# Nanobody variants against an Aphanomyces oligopeptidase A N-terminal domain-containing protein

Target, the oligopeptidase A N-terminal domain-containing protein from Aphanomyces: MVNPLTRCVEDYSLPPFAQLRPDDIAPALRTAMAEFASDLVAIEDDLACPDAEISWESVMDRLEIIDDPLERLWSIVTQLMQVVNVPELRAAHADVQEEIVSLQSKRAQSLVVFQAMTTLRHSAAYESYTTEQQVYVVRVYEEESSAIKFPH

Starting nanobody (the binder), numbered sequentially along its chain: QVQLVESGGGSVQAGGSLRLSCAASGNTLSKYAVGWFRQAPGKEREGVAALRSSQGITYYADSVKGRFTVSLDNAKNTVYLQMNSLKPEDTALYYCAAGKYPALIRLLRPGAYSYWGQGTQVTVSA

The two are predicted to dock like this:
Amino acid sequence: MVNPLTRCVEDYSLPPFAQLRPDDIAPALRTAMAEFASDLVAIEDDLACPDAEISWESVMDRLEIIDDPLERLWSIVTQLMQVVNVPELRAAHADVQEEIVSLQSKRAQSLVVFQAMTTLRHSAAYESYTTEQQVYVVRVYEEESSAIKFPH
Amino acid sequence: QVQLVESGGGSVQAGGSLRLSCAASGNTLSKYAVGWFRQAPGKEREGVAALRSSQGITYYADSVKGRFTVSLDNAKNTVYLQMNSLKPEDTALYYCAAGKYPALIRLLRPGAYSYWGQGTQVTVSA
């Protein structure tokens, strides 16, 4: 049987909460985390090329695209806990939460992504970004700069 | 901006093979994920196989795994779908699609793709 949690993230459909079980959570989240890690490596490899295109699309849109499945999946799990509060669900949530935090830390410490953000921040194109885009770049740049300065 | 043209469809008996081609123009497919999709009458379009060119990653629907192979010829800017051990259930209109940077979990989802061909018919008789 297809994991209903994975399916609704794949196709943007509404979560079928009545069909979701605690046993569906860890497999779906671990798959999504593994795919996120692979997607991040792909971004880093592309951006590290000497002739890489450094643009809003190749950096910011791409990061947002790979972030979305895991963020959506985690939001669904959080909503499920508000409706169904059972020990099995709490245990599955706790197991995966540590893995998610570790993966987010790895993303935040990427030197390649930081260098690309620095390029965007100081580019001529930055001045033509919307206010929302400028705020987002500064926020991400400051978060990654802080992480790189304190690797421990 | 990429334009996609499929070819190689046709009729074949069950157990037979066909090779579909998707020729691209306007941009190189090495910058895209390329997917093959199919739609049988009265059904939704479904992902069959996909390739993320920059990493050489391939992904297949369970129903075709082991029977179909997707590949890219960069020199010809063409993606192929080799279909072996064909079944009547494989009868459908087959589409090629390209998209920039879809997440892996969505490689077989039509919504992740921006550029589409017009399709080539595959008919598998019992």
């Amino acid at each position: 049987m297809v994991n209903p949690l994975t399916r609704c993230v794949e196709d943007y459909s509404l979560p079928p909460f009545a069909q979701l079980r605690p046993d569906d959570i860890a497999p779906a989240l671990r798959t999504a985390m593994a795919e996120f890690a692979s997607d991040l490596v792909a971004i880093e490899d592309d951006l590290a090329c000497p002739d890489a295109e450094i643009s809003w699309e190749s950096v910011m849109d791409r990061l947002e695209i790979i972030d979305d499945p895991l963020e959506r999946l985690w939001s669904i799990v959080t909503q499920l806990m508000q409706v169904v509060n059972v020990p099995e669900l709490r245990a599955a949530h706790a197991d995966v939460q540590e893995e998610i935090v570790s993966l987010q830390s790895k993303r935040a410490q990427s030197l390649v992504v930081f260098q690309a953000m620095t390029t965007l921040r100081h580019s001529a194109a930055y001045e033509s970004y919307t206010t929302e885009q400028q705020v987002y770049v500064v926020r991400v740049y400051e978060e990654e700069s802080s992480a790189i300065k304190f690797p421990h | 901006q990429v334009q996609l043209v499929e070819s190689g469809g046709g009729s074949v008996q069950a157990g037979g093979s066909l090779r579909l081609s998707c020729a691209a123009s306007g941009n190189t497919l090495s910058k895209y994920a390329v997917g093959w999709f199919r739609q049988a009458p009265g059904k939704e379009r479904e992902g069959v196989a996909a390739l993320r060119s920059s990493q050489g990653i391939t992904y297949y629907a369970d129903s075709v795994k082991g029977r179909f192979t997707v590949s890219l010829d960069n020199a010809k800017n063409t993606v192929y779908l080799q279909m072996n051990s064909l079944k009547p259930e494989d009868t459908a209109l087959y589409y090629c699609a390209a998209g920039k940077y879809p997440a892996l979990i969505r490689l077989l989802r039509p919504g992740a793709y921006s550029y589409w061909g017009q399709g080539t018919q595959v008919t598998v008789s019992a």

None of these binders has been made or assayed, so every structure and every effect on binding is a computed prediction.

## The CDR3 contacts at positions 104 and 105

The binder change I105M, in CDR3, is predicted to boost binding. Isoleucine lies against target V9, E10 and P69, and its backbone forms a hydrogen bond with target E35. Methionine keeps all of these and also reaches target A32, while binder R109 turns its contact with target D11 into a salt bridge. The longer, unbranched side chain probably fills this largely nonpolar patch more completely. The variant becomes the working design.

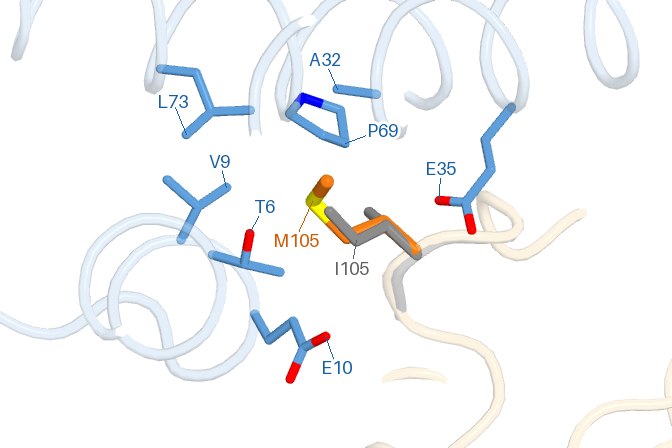
Binder change I105M near target V9, E10, A32, E35 and P69, with the old side chain in gray, the new one in orange and target residues in blue. Dashes in these pictures mark polar contacts in a single prediction; the text follows the consensus of the predictions, so the two can differ.

L104W, at the neighboring binder position, is predicted to be severely damaging. Leucine rests against target E35 and D39 and makes a backbone hydrogen bond to D39. With tryptophan, the model cannot place the nanobody on the target with confidence, so there are no new contacts to compare. The indole ring may be too large for the space that leucine occupies.

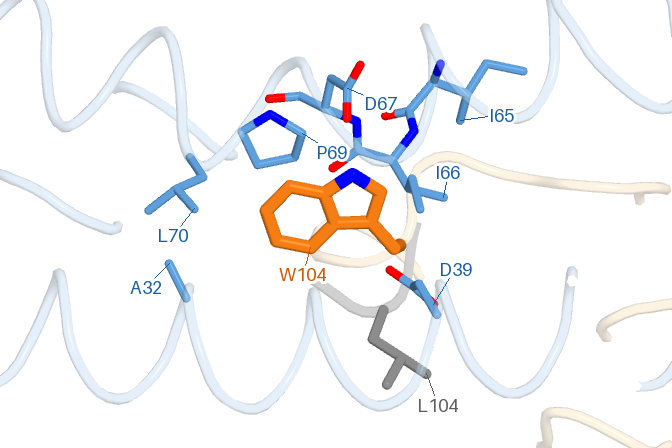
Binder change L104W with target A32, D39, I65, I66 and P69.

With L104V, predicted affinity falls. Valine preserves the contacts with target E35 and D39, including the backbone hydrogen bond. However, target E35 loses two other hydrogen bonds, one with binder Y59 and one with the backbone of binder M105. A shorter side chain that branches close to the backbone may seat the loop differently and disturb these partners. The working design keeps leucine.

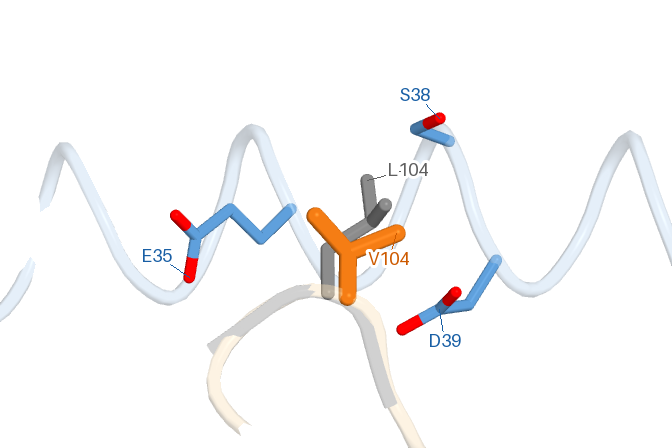
Binder change L104V beside target E35, S38 and D39.

The L104F variant is far less likely to bind, by the model. No reliable complex emerges to show what replaces leucine's contacts with target E35 and D39. Phenylalanine, tryptophan and valine are all hydrophobic, so the preference for leucine appears to be a matter of size and shape.

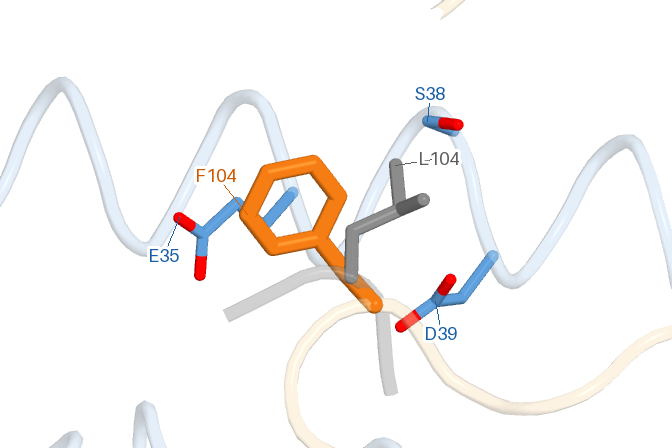
Binder change L104F with the nearby target residues E35, S38 and D39.

## CDR3 positions 112 and 114

The paired change A112G/S114D is predicted to be advantageous. Neither binder position makes a persistent contact with the target, before or after. The one difference at the interface is that binder R109 gives up its salt bridge with target D11 while still touching that residue, which does not explain the gain. Glycine allows more backbone conformations and aspartate adds a negative charge, so an indirect effect on the loop is possible, but neither change is tested alone. Both enter the working design.

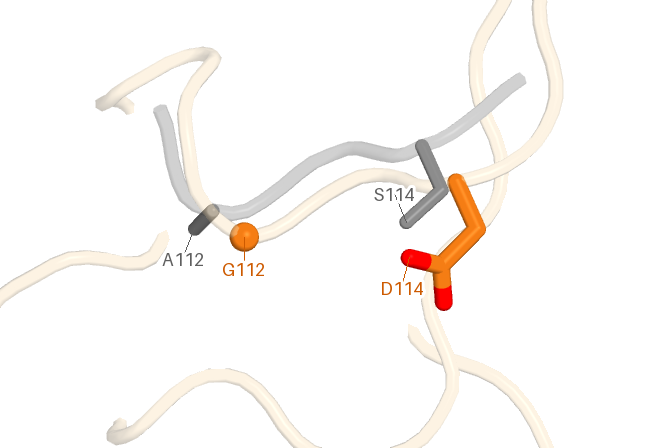
Binder changes A112G/S114D, with no target residue near enough to be drawn.

## CDR3 along target D39, R62 and I65

Y101W/A103L is predicted to bind much worse. In the working design, binder Y101 lies against target R62, and binder A103 only grazes target D39, I65, I66 and P69. The variant enlarges both side chains, and its position on the target becomes uncertain. Crowding is a plausible cause, although the loss cannot be assigned to either change.

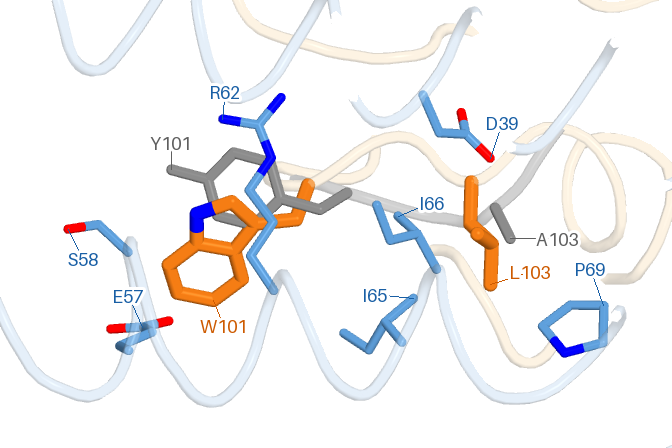
Binder changes Y101W/A103L among target D39, E57, S58, R62, I65 and I66.

A103Y, made on its own, is predicted to diminish binding sharply. Alanine's light contacts with target D39, I65, I66 and P69 could suggest room for a larger side chain, yet tyrosine yields no dependable binding arrangement. The methyl group may instead sit where the loop runs too close to the target to admit a ring.

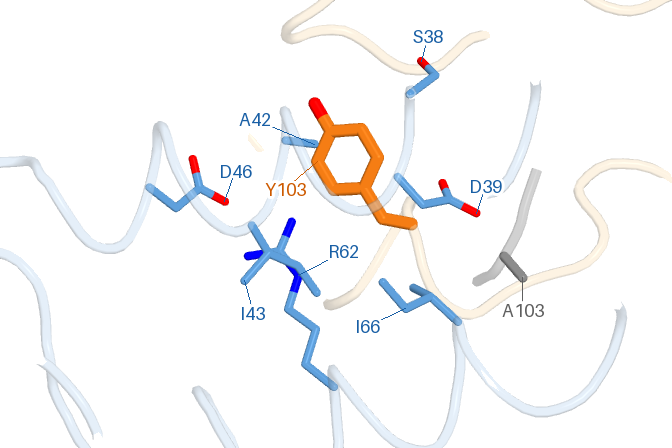
Binder change A103Y with target D39, A42, I43, R62 and I66.

For P102F/L104H, predicted affinity falls steeply. Binder P102 makes only glancing contact with target D39 and I65, whereas L104 provides the side-chain contacts and backbone hydrogen bond around target E35 and D39. The model finds no convincing complex once both are replaced. Histidine puts another ring at position 104, in line with the tryptophan and phenylalanine results, but the new ring at 102 could also contribute.

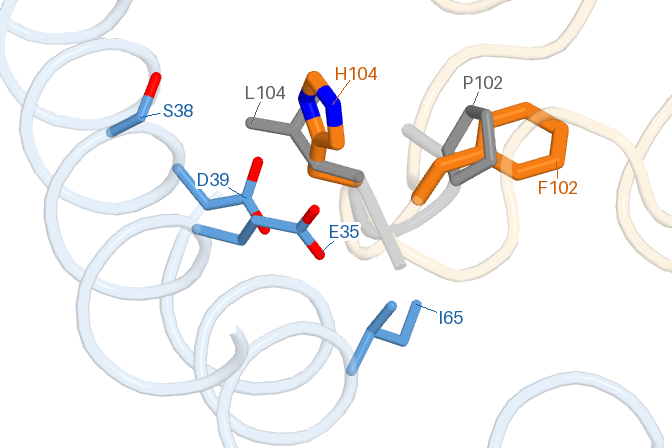
Binder changes P102F/L104H near target E35, S38, D39 and I65.

The A103W variant is predicted to bind far worse. Tryptophan offers much more nonpolar surface than alanine to the neighborhood of target I65 and I66, but the nanobody no longer docks in a well-defined way. As with tyrosine, the simplest inference is that the side chain does not fit. Alanine stays in the working design.

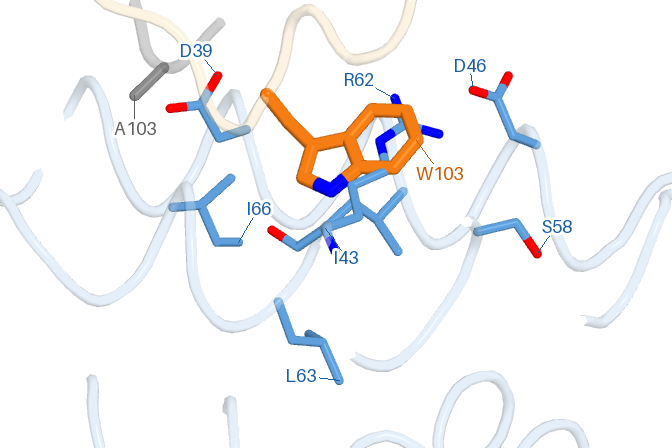
Binder change A103W surrounded by target D39, I43, D46, R62, L63 and I66.

## CDR3 at target Y12 and D68

R106L is predicted to diminish binding. Binder R106 forms hydrogen bonds with target Y12 and the backbone of target V9, makes a salt bridge with target D68, and lies against target E10, Y12 and P69. Leucine retains those three packing contacts but none of the polar bonds. Elsewhere, binder Q55 loses its hydrogen bond to the backbone of target S38, and binder R109 regains its salt bridge with target D11.

The change also removes a positive charge from beside target R72. Arginine's polar bonds appear to be worth more than relief from that repulsion, and the working design retains R106.

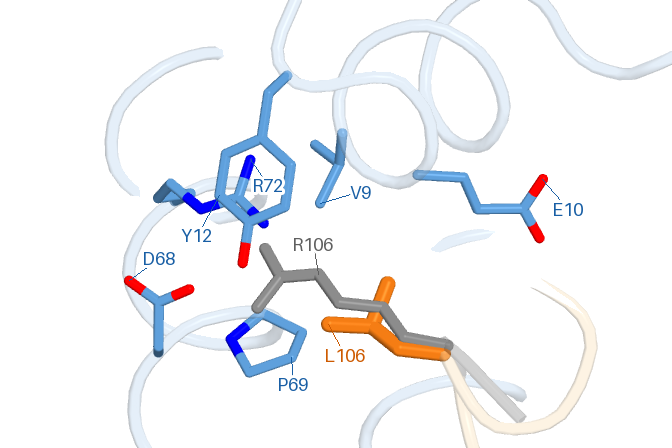
Binder change R106L with target V9, E10, Y12, D68, P69 and R72.

## CDR3 around target D39

A103E makes the nanobody much less likely to bind, by the model. Alanine's slight contacts give way to a complex too uncertain to interpret. Glutamate would bring a negative charge near target D39 and the nonpolar I65 and I66. Since uncharged tyrosine and tryptophan also fare badly here, added size is the likelier common cause, with charge a possible further penalty.

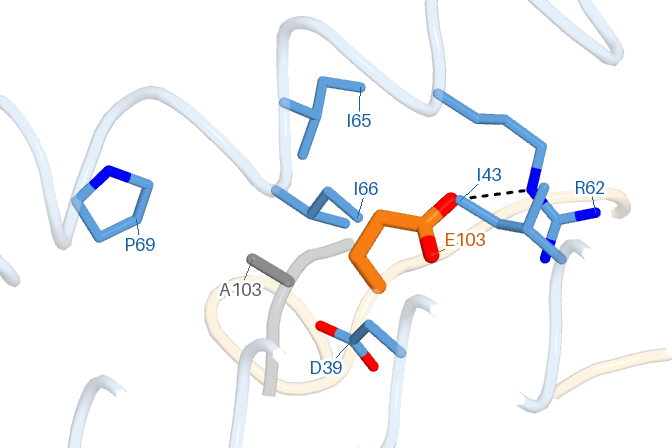
Binder change A103E near target D39, I43, R62, I65, I66 and P69.

L104F, now made in the working design that carries A112G/S114D, is again predicted to be highly damaging. Leucine's fit against target E35 and D39 is once more replaced by an unresolved binding mode. The agreement between the two backgrounds supports a local mismatch that the changes farther along CDR3 do not relieve.

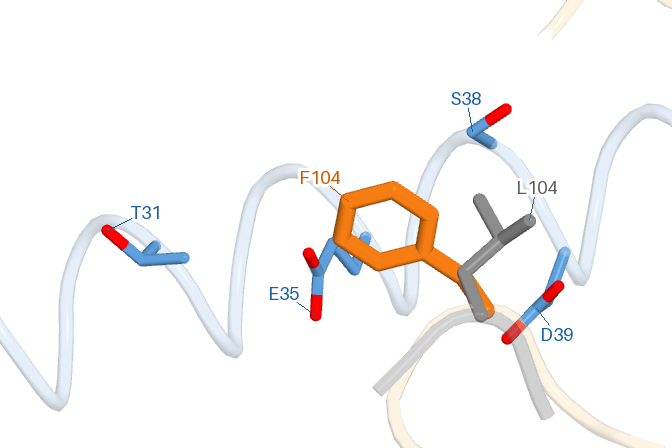
Binder change L104F alongside target T31, E35, S38 and D39.

## CDR1, CDR2 and their CDR3 neighbors

K31L/Q55E is predicted to lower affinity greatly. Binder K31, in CDR1, has no lasting contact with the target. Binder Q55, in CDR2, touches target A42 and forms a hydrogen bond with the backbone of target S38. The variant has no trustworthy placement on the target.

Glutamate lacks the amide group that lets glutamine donate a hydrogen bond to a backbone carbonyl. Together, the changes also make the binder more negative as it faces an acidic surface. Either effect could matter, and the pair does not separate them.

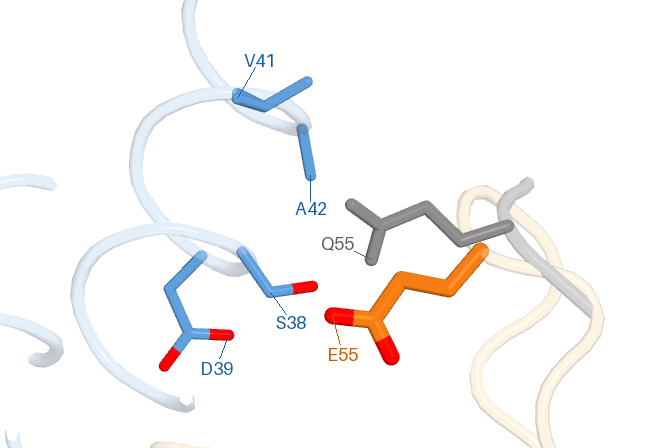
Binder change Q55E with target S38, D39, V41 and A42.

Y59F/R106H is predicted to bind far worse. Binder Y59, in CDR2, lies against target E35 and forms a hydrogen bond with it, while binder R106 links target V9, Y12 and D68. The model cannot settle on a complex for the variant. Phenylalanine lacks the hydroxyl needed for the bond to E35, and histidine is shorter than arginine and mostly uncharged at neutral pH. Two polar anchors are therefore probably weakened at once, in unknown proportions.

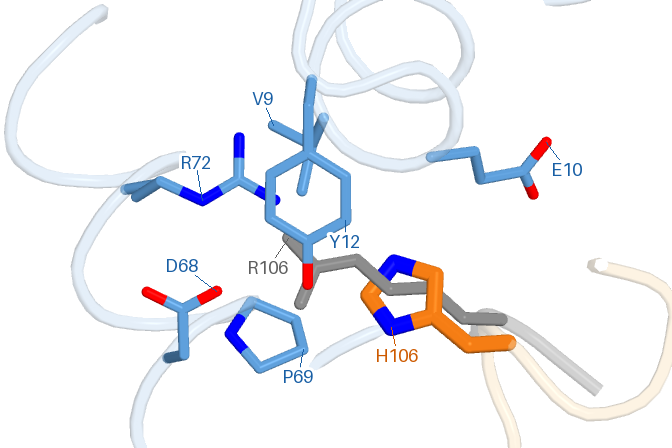
Binder change R106H near target V9, E10, Y12, D68, P69 and R72.

With P102V, in CDR3, predicted affinity rises. Proline brushes target D39 and I65, whereas valine makes no consistent target contact. Binder Q55 also loses its contact with target A42, and binder R106 its contact with target E10. These differences do not account for the improvement. Removing proline's backbone constraint may let the loop settle more favorably, though this is only an inference. The change is carried into the working design.

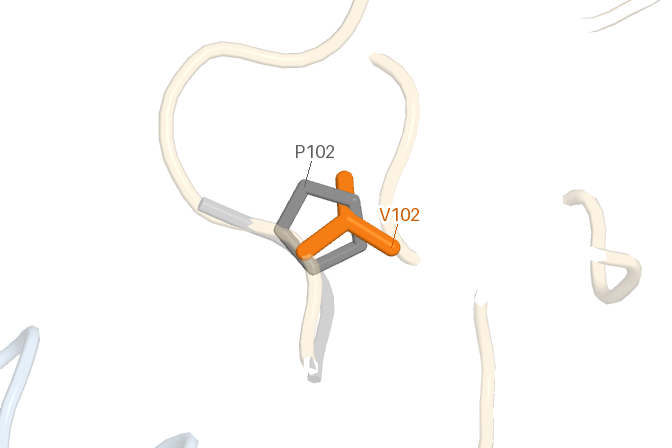
Binder change P102V, with no target residue close enough to appear.

## The interface as a whole

The best design overall combines P102V, I105M, A112G and S114D. It is predicted to bind far better than the starting nanobody, and its interface is modelled with confidence.

Final sequence: QVQLVESGGGSVQAGGSLRLSCAASGNTLSKYAVGWFRQAPGKEREGVAALRSSQGITYYADSVKGRFTVSLDNAKNTVYLQMNSLKPEDTALYYCAAGKYVALMRLLRPGGYDYWGQGTQVTVSA

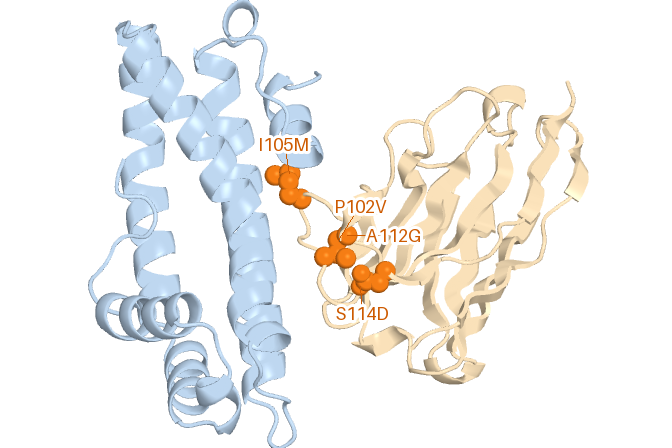
The whole final complex, with the target in pale blue, the binder in pale orange and the side chains that differ from the start as orange spheres.

## What the target favors in a binder

The predictions favor a closely fitted CDR3 against a largely helical, acidic surface. Binder position 103 needs a small side chain, with alanine resting against target I65. Position 104 favors leucine, which lies against target E35 and D39 and bonds to D39 through its backbone. Position 105 benefits from methionine's flexible, nonpolar reach across target V9, A32 and P69. Position 106 favors arginine, which engages target D68, Y12 and the V9 backbone despite the nearby target R72.

Around this core, binder R52 forms a salt bridge with target D39, Y59 forms a hydrogen bond with target E35, and Q55 bonds to the backbone of target S38. Binder Y101 covers target E57, S58 and R62, and R109 touches target E10. These residues are reasonable to keep, although none is tested by a single change. The model also favors valine at binder position 102 and the G112/D114 pair, for reasons that direct contacts do not reveal.

The predictions argue against larger side chains at binder position 103, against aromatic rings or the shorter valine at 104, and against giving up arginine's polar bonds at 106. Paired changes that remove the hydrogen-bond donor at 55 or 59 also fare poorly. The computed gains come from modest changes within CDR3 that leave A103, L104 and R106 in place.